# Nanobody design against a VRR-NUC domain-containing protein

The target is a VRR-NUC domain-containing protein from Candidatus Kaiserbacteria bacterium.

Target sequence: MHRAARRDKNEAEIIEALRRHGYSVDQVDSDGTPDLLVGFAGINLLMEVKSKSGKLTKPQVKWHEHWGGQKAIIRSVDEALNVAEGYFNA

Starting nanobody, numbered sequentially like the target: QVQLQESGGGLVQAGGSLTLSCAVSGLTRIINAMGWFRQAPGKEREFVAAISSLGGITYYTDSVKGRFTISRDNAKNTVFLQMNSLKPEDTAVYYCAATTIILYSDYDDEELYNYWGQGTQVTVSS

Predicted starting complex, target first:
Amino acid sequence: MHRAARRDKNEAEIIEALRRHGYSVDQVDSDGTPDLLVGFAGINLLMEVKSKSGKLTKPQVKWHEHWGGQKAIIRSVDEALNVAEGYFNA
Amino acid sequence: QVQLQESGGGLVQAGGSLTLSCAVSGLTRIINAMGWFRQAPGKEREFVAAISSLGGITYYTDSVKGRFTISRDNAKNTVFLQMNSLKPEDTAVYYCAATTIILYSDYDDEELYNYWGQGTQVTVSS
Repeated sequence: MHRAARRDKNEAEIIEALRRHGYSVDQVDSDGTPDLLVGFAGINLLMEVKSKSGKLTKPQVKWHEHWGGQKAIIRSVDEALNVAEGYFNA
Repeated sequence: QVQLQESGGGLVQAGGSLTLSCAVSGLTRIINAMGWFRQAPGKEREFVAAISSLGGITYYTDSVKGRFTISRDNAKNTVFLQMNSLKPEDTAVYYCAATTIILYSDYDDEELYNYWGQGTQVTVSS
């Protein structure tokens, strides 16, 4: 699948970088949910990994509108690290 | 829930200035970014500016860069849009918006904003 191929490479690089910086990372595989569960310092953050496509799918938009916990959207290693640093050190 | 209330709109001559304010109340801890959008008569609503909670990073649409400044007073739960060098094409209803999503690059996507004010009219005469 077009989405899966690009996200797999980008996502793998992001997971590796987050883990290298001391974050716990698991993948979440459900329709519309964010791709990554990231943990540090006793709290969690969900991260949606996007490619160059530019837009969330309709299920993703619905999920983000509904979800009452913390969630983030990121597109690269640099974005993931900046968001994680800002969130977990806040 | 979060509620947003804009103020500061009005009639101003071209070249003039206005400051818009957006007062935020309710469960303000869930807000991760605030933005301003505007809708001119007969046009689609468009992104103007945004400010993130993380480090106060600001974003602007090209047509307002250098003229508009977004800022936040966390002590008062208020976001401001300082509009200078106003032009007739800045005439619009300006909406304050808030998102509960932590964004790094998608601040111009109005679908990602969960909470909206009622809008305030800005009219710039020639």

All structures and binding effects here are computed predictions, not laboratory measurements.

## The CDR3 core

Problem: Step 1 is I102M/Y104F. The binder's Ile102 pairs its backbone with the target's strand at Lys71 and Ile73 and packs against Ala72, Val83 and Tyr87. Binder Tyr104 lies on the target's helical Glu79, Asn82 and Val83, hydrogen-bonding to Asn82. Would you keep this variant or drop it?

Solution: Either way; predicted binding barely shifts, so the working design stands. Met102 keeps the pairing and trades target Val83 for Leu45 and Gln70. Phe104 keeps the packing without the hydrogen bond, suggesting that the ring matters more than the hydroxyl.

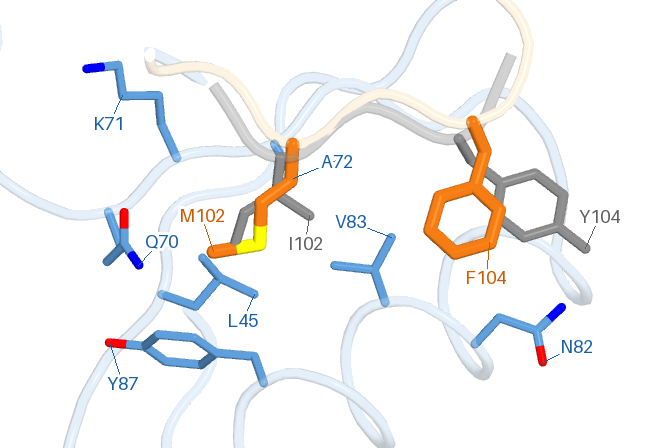
I102M/Y104F near target Ala72, Asn82 and Tyr87, with old side chains gray, new ones orange and target residues blue. Here and below, any dashes link polar atoms that lie close in one sampled model; only those that persist from model to model count as bonds in the text.

Problem: Step 2 changes binder Ile101, which packs against target His64 and strand residues Lys71 to Ile73, along with Tyr104 on the helix. Can I101R/Y104S be regarded as beneficial?

Solution: No, it is predicted to be highly detrimental, and no reliable complex emerges. Arginine may clash electrostatically with target Lys71, while serine gives up the ring's packing.

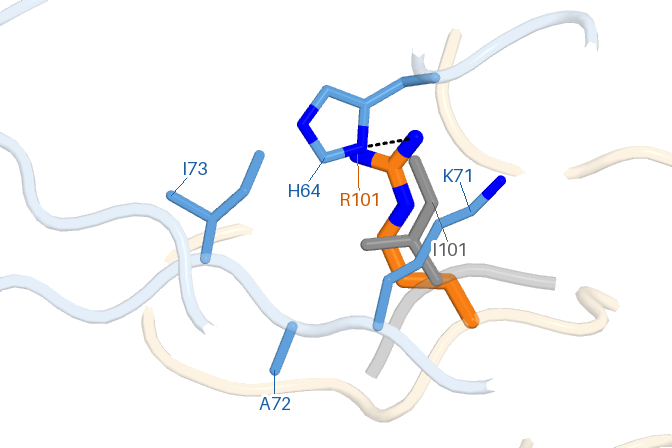
I101R beside target His64, Lys71 and Ile73.

Problem: Step 3 replaces binder Ile102, set between the target's strand and helix, and Asp109, which forms a salt bridge with target Lys55. Describe the change in predicted affinity from I102D/D109W.

Solution: Predicted affinity falls steeply, and the binder's placement becomes uncertain. Burying aspartate among hydrophobic side chains is probably costly, though tryptophan may contribute.

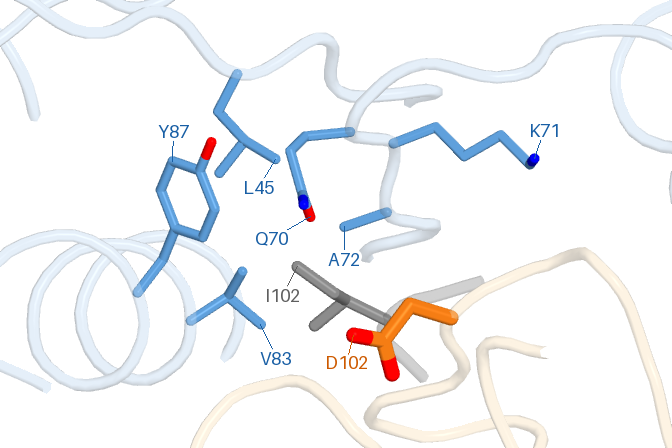
I102D near target Ala72, Val83 and Tyr87.

Problem: Step 4 alters binder Leu103, which rests on target Ile73, and its helix-facing neighbor Tyr104. True or false: L103F/Y104K would boost predicted affinity.

Solution: False; predicted affinity drops sharply, with no convincing binding arrangement. Lysine might seem suited to target Glu79, but it lacks a flat packing face, and phenylalanine may crowd the strand.

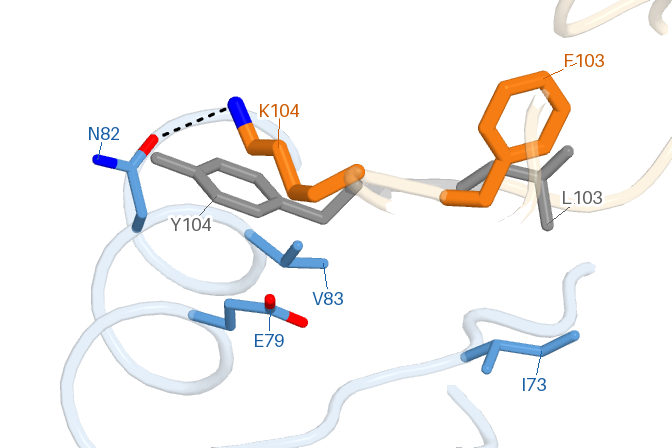
L103F/Y104K beside target Ile73, Glu79 and Val83.

Problem: In step 5, consider N32Q/L103V. Binder Asn32, in CDR1, hydrogen-bonds to target Gln70, and Leu103 touches target Ile73. Does this raise, lower or preserve predicted binding?

Solution: It roughly preserves it, and the working design stays. Gln32 finds no lasting partner, and Val103 only grazes target Ile73 and Val83. Binder Asp109 swaps its salt bridge for a hydrogen bond to the target's Leu56 backbone. These peripheral contacts appear negotiable.

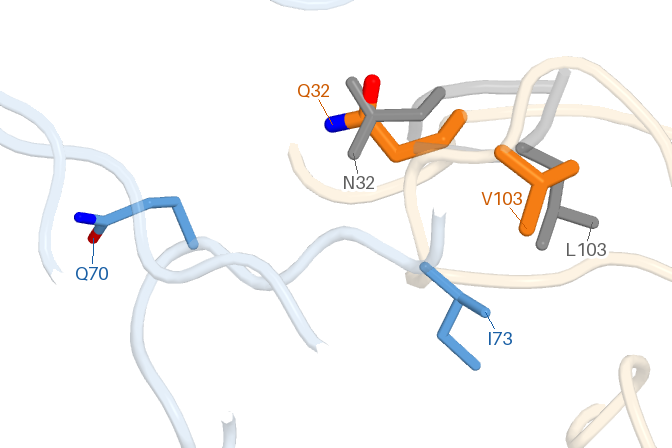
N32Q/L103V beside target Gln70 and Ile73.

Problem: Step 6 replaces the binder's strand-contacting Ile101 and Ile102, plus Glu111, which skims target Val61 and Glu65. Is I101Q/I102Y/E111R deleterious to binding?

Solution: Yes, it is predicted to be severely so, leaving no dependable complex. Glutamine may be too polar and tyrosine too bulky, but their effects cannot be separated from the charge reversal.

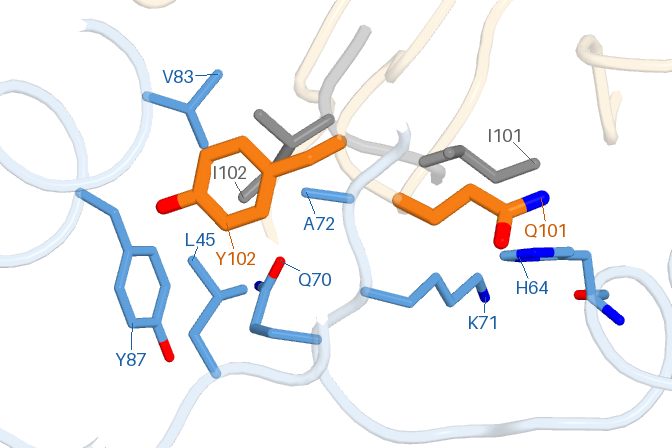
I101Q/I102Y overlaid on the working design's pose, near target His64, Ala72 and Tyr87.

Problem: Step 7 is I102R/D109L, again changing the binder residues that meet the target's Ala72, Val83 and Tyr87 pocket and its Lys55. Would you keep it or drop it?

Solution: Drop it; predicted binding suffers badly, and no trustworthy pose appears. Together with step 3, this suggests that the pocket rejects either charge, although both variants also remove Asp109.

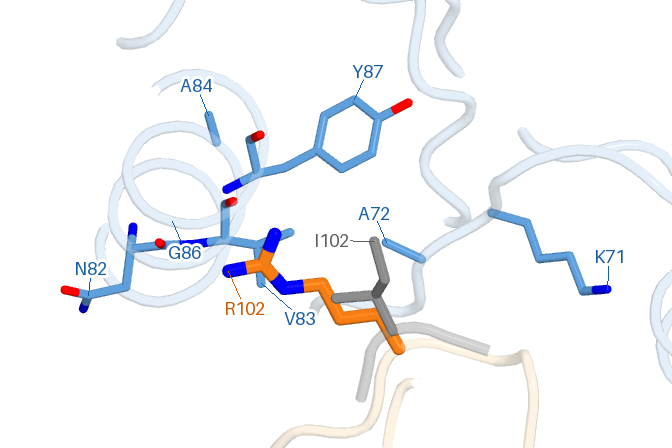
I102R overlaid on the working design's pose, near target Ala72, Val83 and Tyr87.

## The helix face and its flanks

Problem: Step 8 changes CDR2's Gly56, which has no regular target contact, and binder Tyr104, on target Glu79, Asn82 and Val83. Can G56D/Y104W be regarded as beneficial?

Solution: Yes, the predicted benefit is large, and this becomes the working design. Trp104 covers the same helix residues, while Asp56 stays clear of the target. Binder Arg29 gains hydrogen bonds to the target backbone at Glu65 and Trp67, despite nearing positive Lys71. The broader ring is the likelier cause, though it is not tested alone.

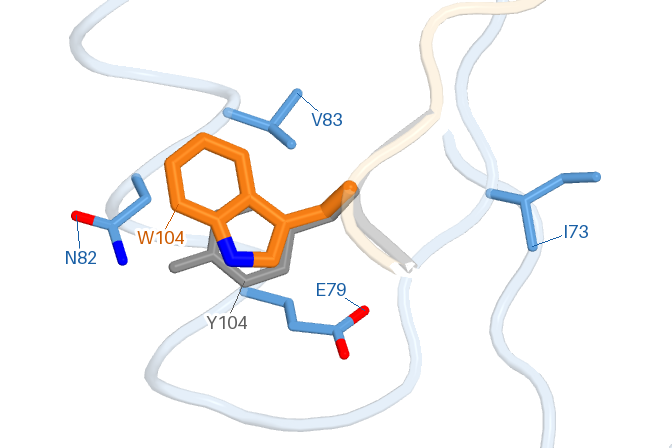
Y104W against target Glu79, Asn82 and Val83.

Problem: Step 9 replaces binder Arg29, with those backbone bonds, and Trp104 on the helix. Describe the change in predicted affinity from R29F/W104H.

Solution: Predicted affinity plunges, and the complex is no longer modelled with confidence. Phenylalanine cannot donate arginine's hydrogen bonds, and histidine's smaller, more polar ring probably covers the helix poorly.

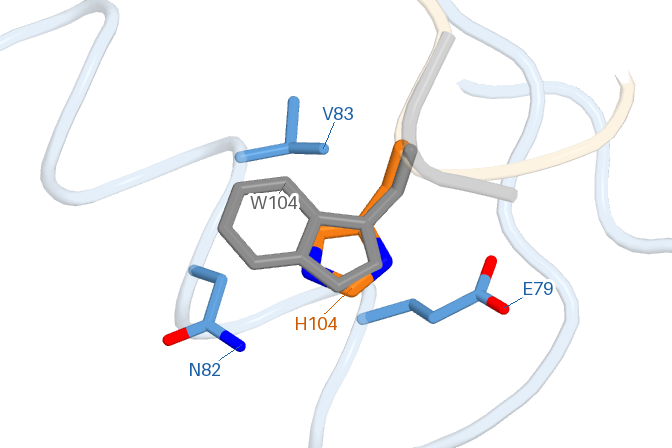
W104H beside target Glu79, Asn82 and Val83.

Problem: Step 10 changes binder Gly55, which has no steady partner, and Asn114, which brushes target His64 and Glu65. True or false: G55R/N114S would boost predicted affinity.

Solution: True, predicted affinity goes up, and both changes join the working design. Arg55 lightly touches target Glu85 and Gly86, Ser114 grazes Glu65, and binder Leu54 gains packing on target Tyr87. Attraction to Glu85 may help, though the contact is faint here.

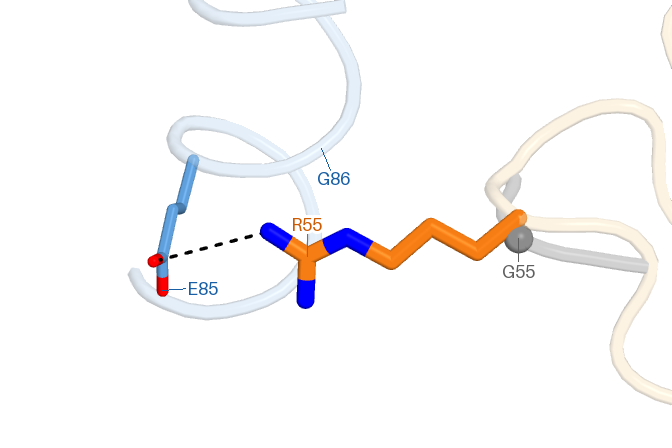
G55R near target Glu85 and Gly86.

## Around the rim and the pocket

Problem: In step 11, consider L54I/L103G/D106Y. Binder Leu54 packs on target Val83, Gly86 and Tyr87, Leu103 on target Ile73, and Asp106 forms a salt bridge with target Arg75. Does this raise, lower or preserve predicted binding?

Solution: It lowers it greatly. Ile54 releases Val83, Gly103 scarcely reaches Ile73, and binder Leu112 loses Ile73 too. Tyr106 packs on target Leu56, Ile73 and Arg75 and bonds to the target's Gly54 backbone, but this apparently cannot offset the lost packing and salt bridge.

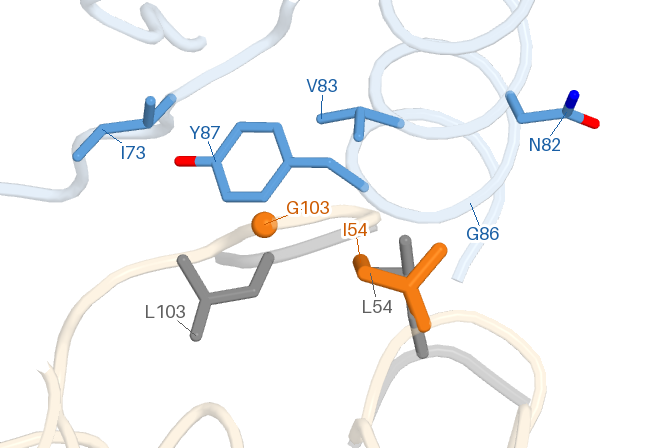
L54I/L103G near target Ile73, Gly86 and Tyr87.

Problem: In step 12, binder Arg29 bonds to the target backbone at Glu65 and His66 and touches Gly68. Binder Leu103 sits on target Ile73, and Ser105 hydrogen-bonds to target Glu79. Is R29D/L103W/S105V deleterious?

Solution: Yes, strongly deleterious in the prediction, with no credible pose. Aspartate and valine side chains cannot donate those hydrogen bonds, and tryptophan may be too large.

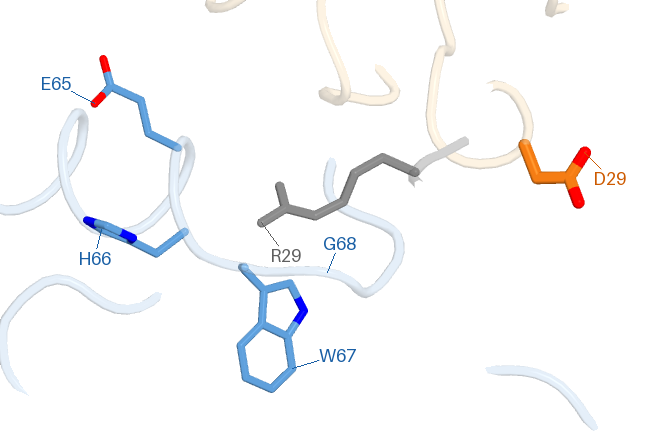
R29D overlaid on the working design's pose, near target Glu65, His66 and Trp67.

Problem: Step 13 is I30N/S105Y. Binder Ile30 packs against target Gln70, and Ser105 bonds to target Glu79. Would you keep it or drop it?

Solution: Drop it; predicted binding weakens greatly. Tyr105 packs on Glu79 and bonds to target Asp78, while Asn30 hardly touches Gln70. The binder shifts, breaking its Arg29 bond to target Glu65 and its Asn32 bond to Gln70. Either tyrosine's bulk or the lost isoleucine could unseat CDR1.

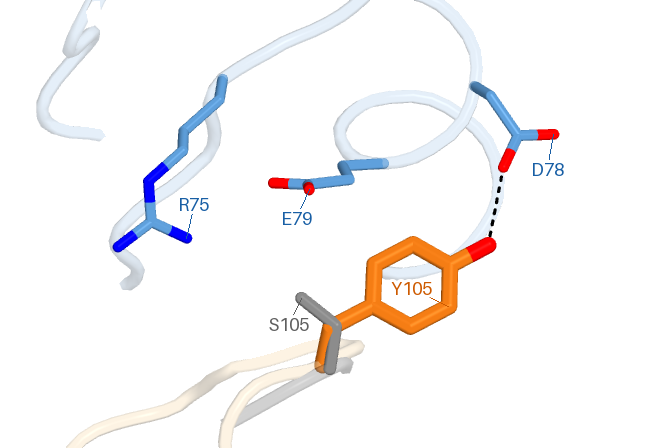
S105Y near target Arg75, Asp78 and Glu79.

Problem: Step 14 changes binder Leu54, on target Val83, Gly86 and Tyr87, and binder Ile57 and Tyr107, neither in steady contact. Can L54I/I57R/Y107A be regarded as beneficial?

Solution: Yes, it is predicted to be beneficial and becomes the working design. Ile54 retains Gly86 and Tyr87 but not Val83, while Arg57 and Ala107 form no stable contacts. The contacts do not explain the gain, but L54I alone seems unlikely to account for step 11's decline.

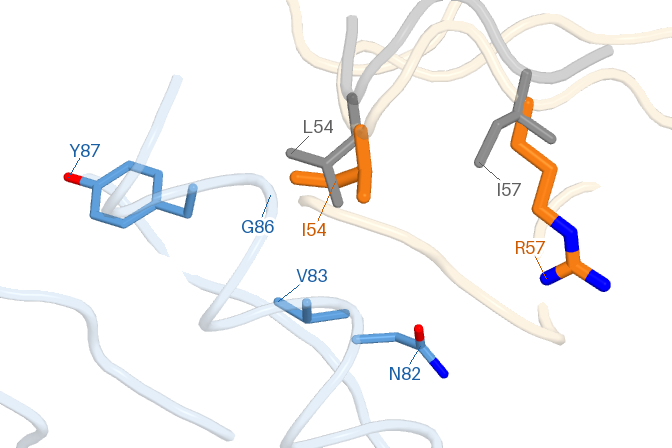
L54I/I57R near target Val83, Gly86 and Tyr87.

Problem: Step 15 alters binder Ile102, in the pocket, and Leu112, on target Ile73. Describe the change in predicted affinity from I102L/L112M.

Solution: Predicted affinity falls, so neither is kept. Leu102 preserves the pairing and adds target Leu45, and Met112 adds target Leu56. However, binder Ile54 trades Gly86 and Tyr87 for Val83. Side-chain shape may matter more than extra contacts.

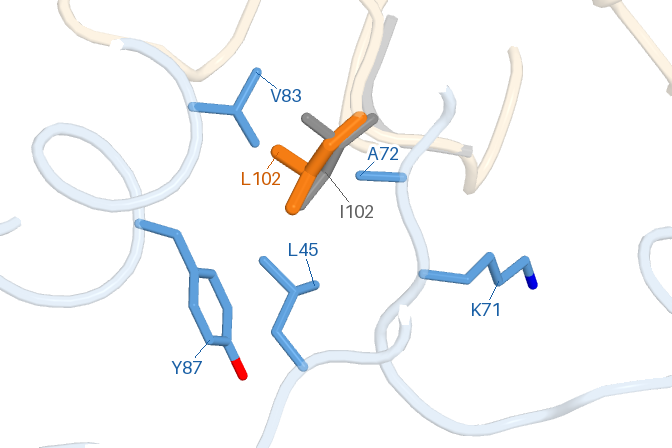
I102L among target Leu45, Ala72, Val83 and Tyr87.

Problem: Step 16 changes binder Ile54, on target Gly86 and Tyr87, and Ser53 and Ala107, which lack steady contacts. True or false: S53N/I54L/A107P would boost predicted affinity.

Solution: False; predicted affinity goes down, and the working design stands. Leu54 regains Val83, Asn53 and Pro107 stay off the target, and binder Leu103 loses target Ile73. Proline may distort CDR3, though no variant isolates it.

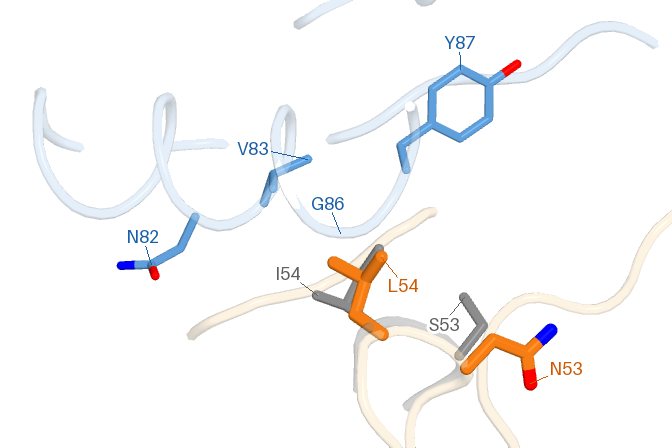
S53N/I54L near target Val83, Gly86 and Tyr87.

## What the target wants

The best design comes from step 14, carries L54I/G55R/G56D/I57R/Y104W/Y107A/N114S and is predicted to bind far better than the start.

Final sequence: QVQLQESGGGLVQAGGSLTLSCAVSGLTRIINAMGWFRQAPGKEREFVAAISSIRDRTYYTDSVKGRFTISRDNAKNTVFLQMNSLKPEDTAVYYCAATTIILWSDADDEELYSYWGQGTQVTVSS

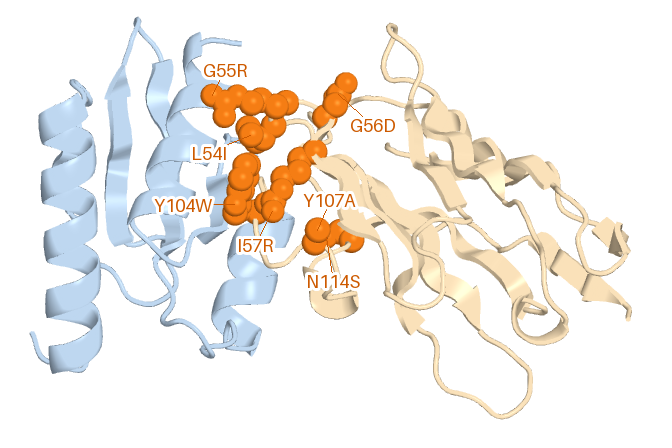
The final complex, with the target pale blue, the binder pale orange and changed side chains as orange spheres.

The predictions favor a hydrophobic CDR3 core paired with the target's Lys71 to Ile73 strand. That means isoleucine at binder positions 101 and 102, with methionine apparently tolerated at 102, and leucine or valine at 103. Position 104 does best with a large aromatic ring, preferably tryptophan, on target Glu79, Asn82 and Val83.

Around this core, the favored design places binder Ile54 on target Gly86 and Tyr87 and keeps a polar rim. Binder Arg29 bonds to the target backbone from Glu65 to Trp67, Ser105 to target Glu79, and Asp106 pairs with target Arg75. In the final model, binder Arg55 forms a salt bridge with target Glu85 and a hydrogen bond with Asn82.

The predictions disfavor charged or polar residues at binder positions 101 and 102, glycine or aromatics at 103, serine, lysine or histidine at 104, and replacing Arg29 or Ser105. Because every change is made alongside others, these preferences remain inferences.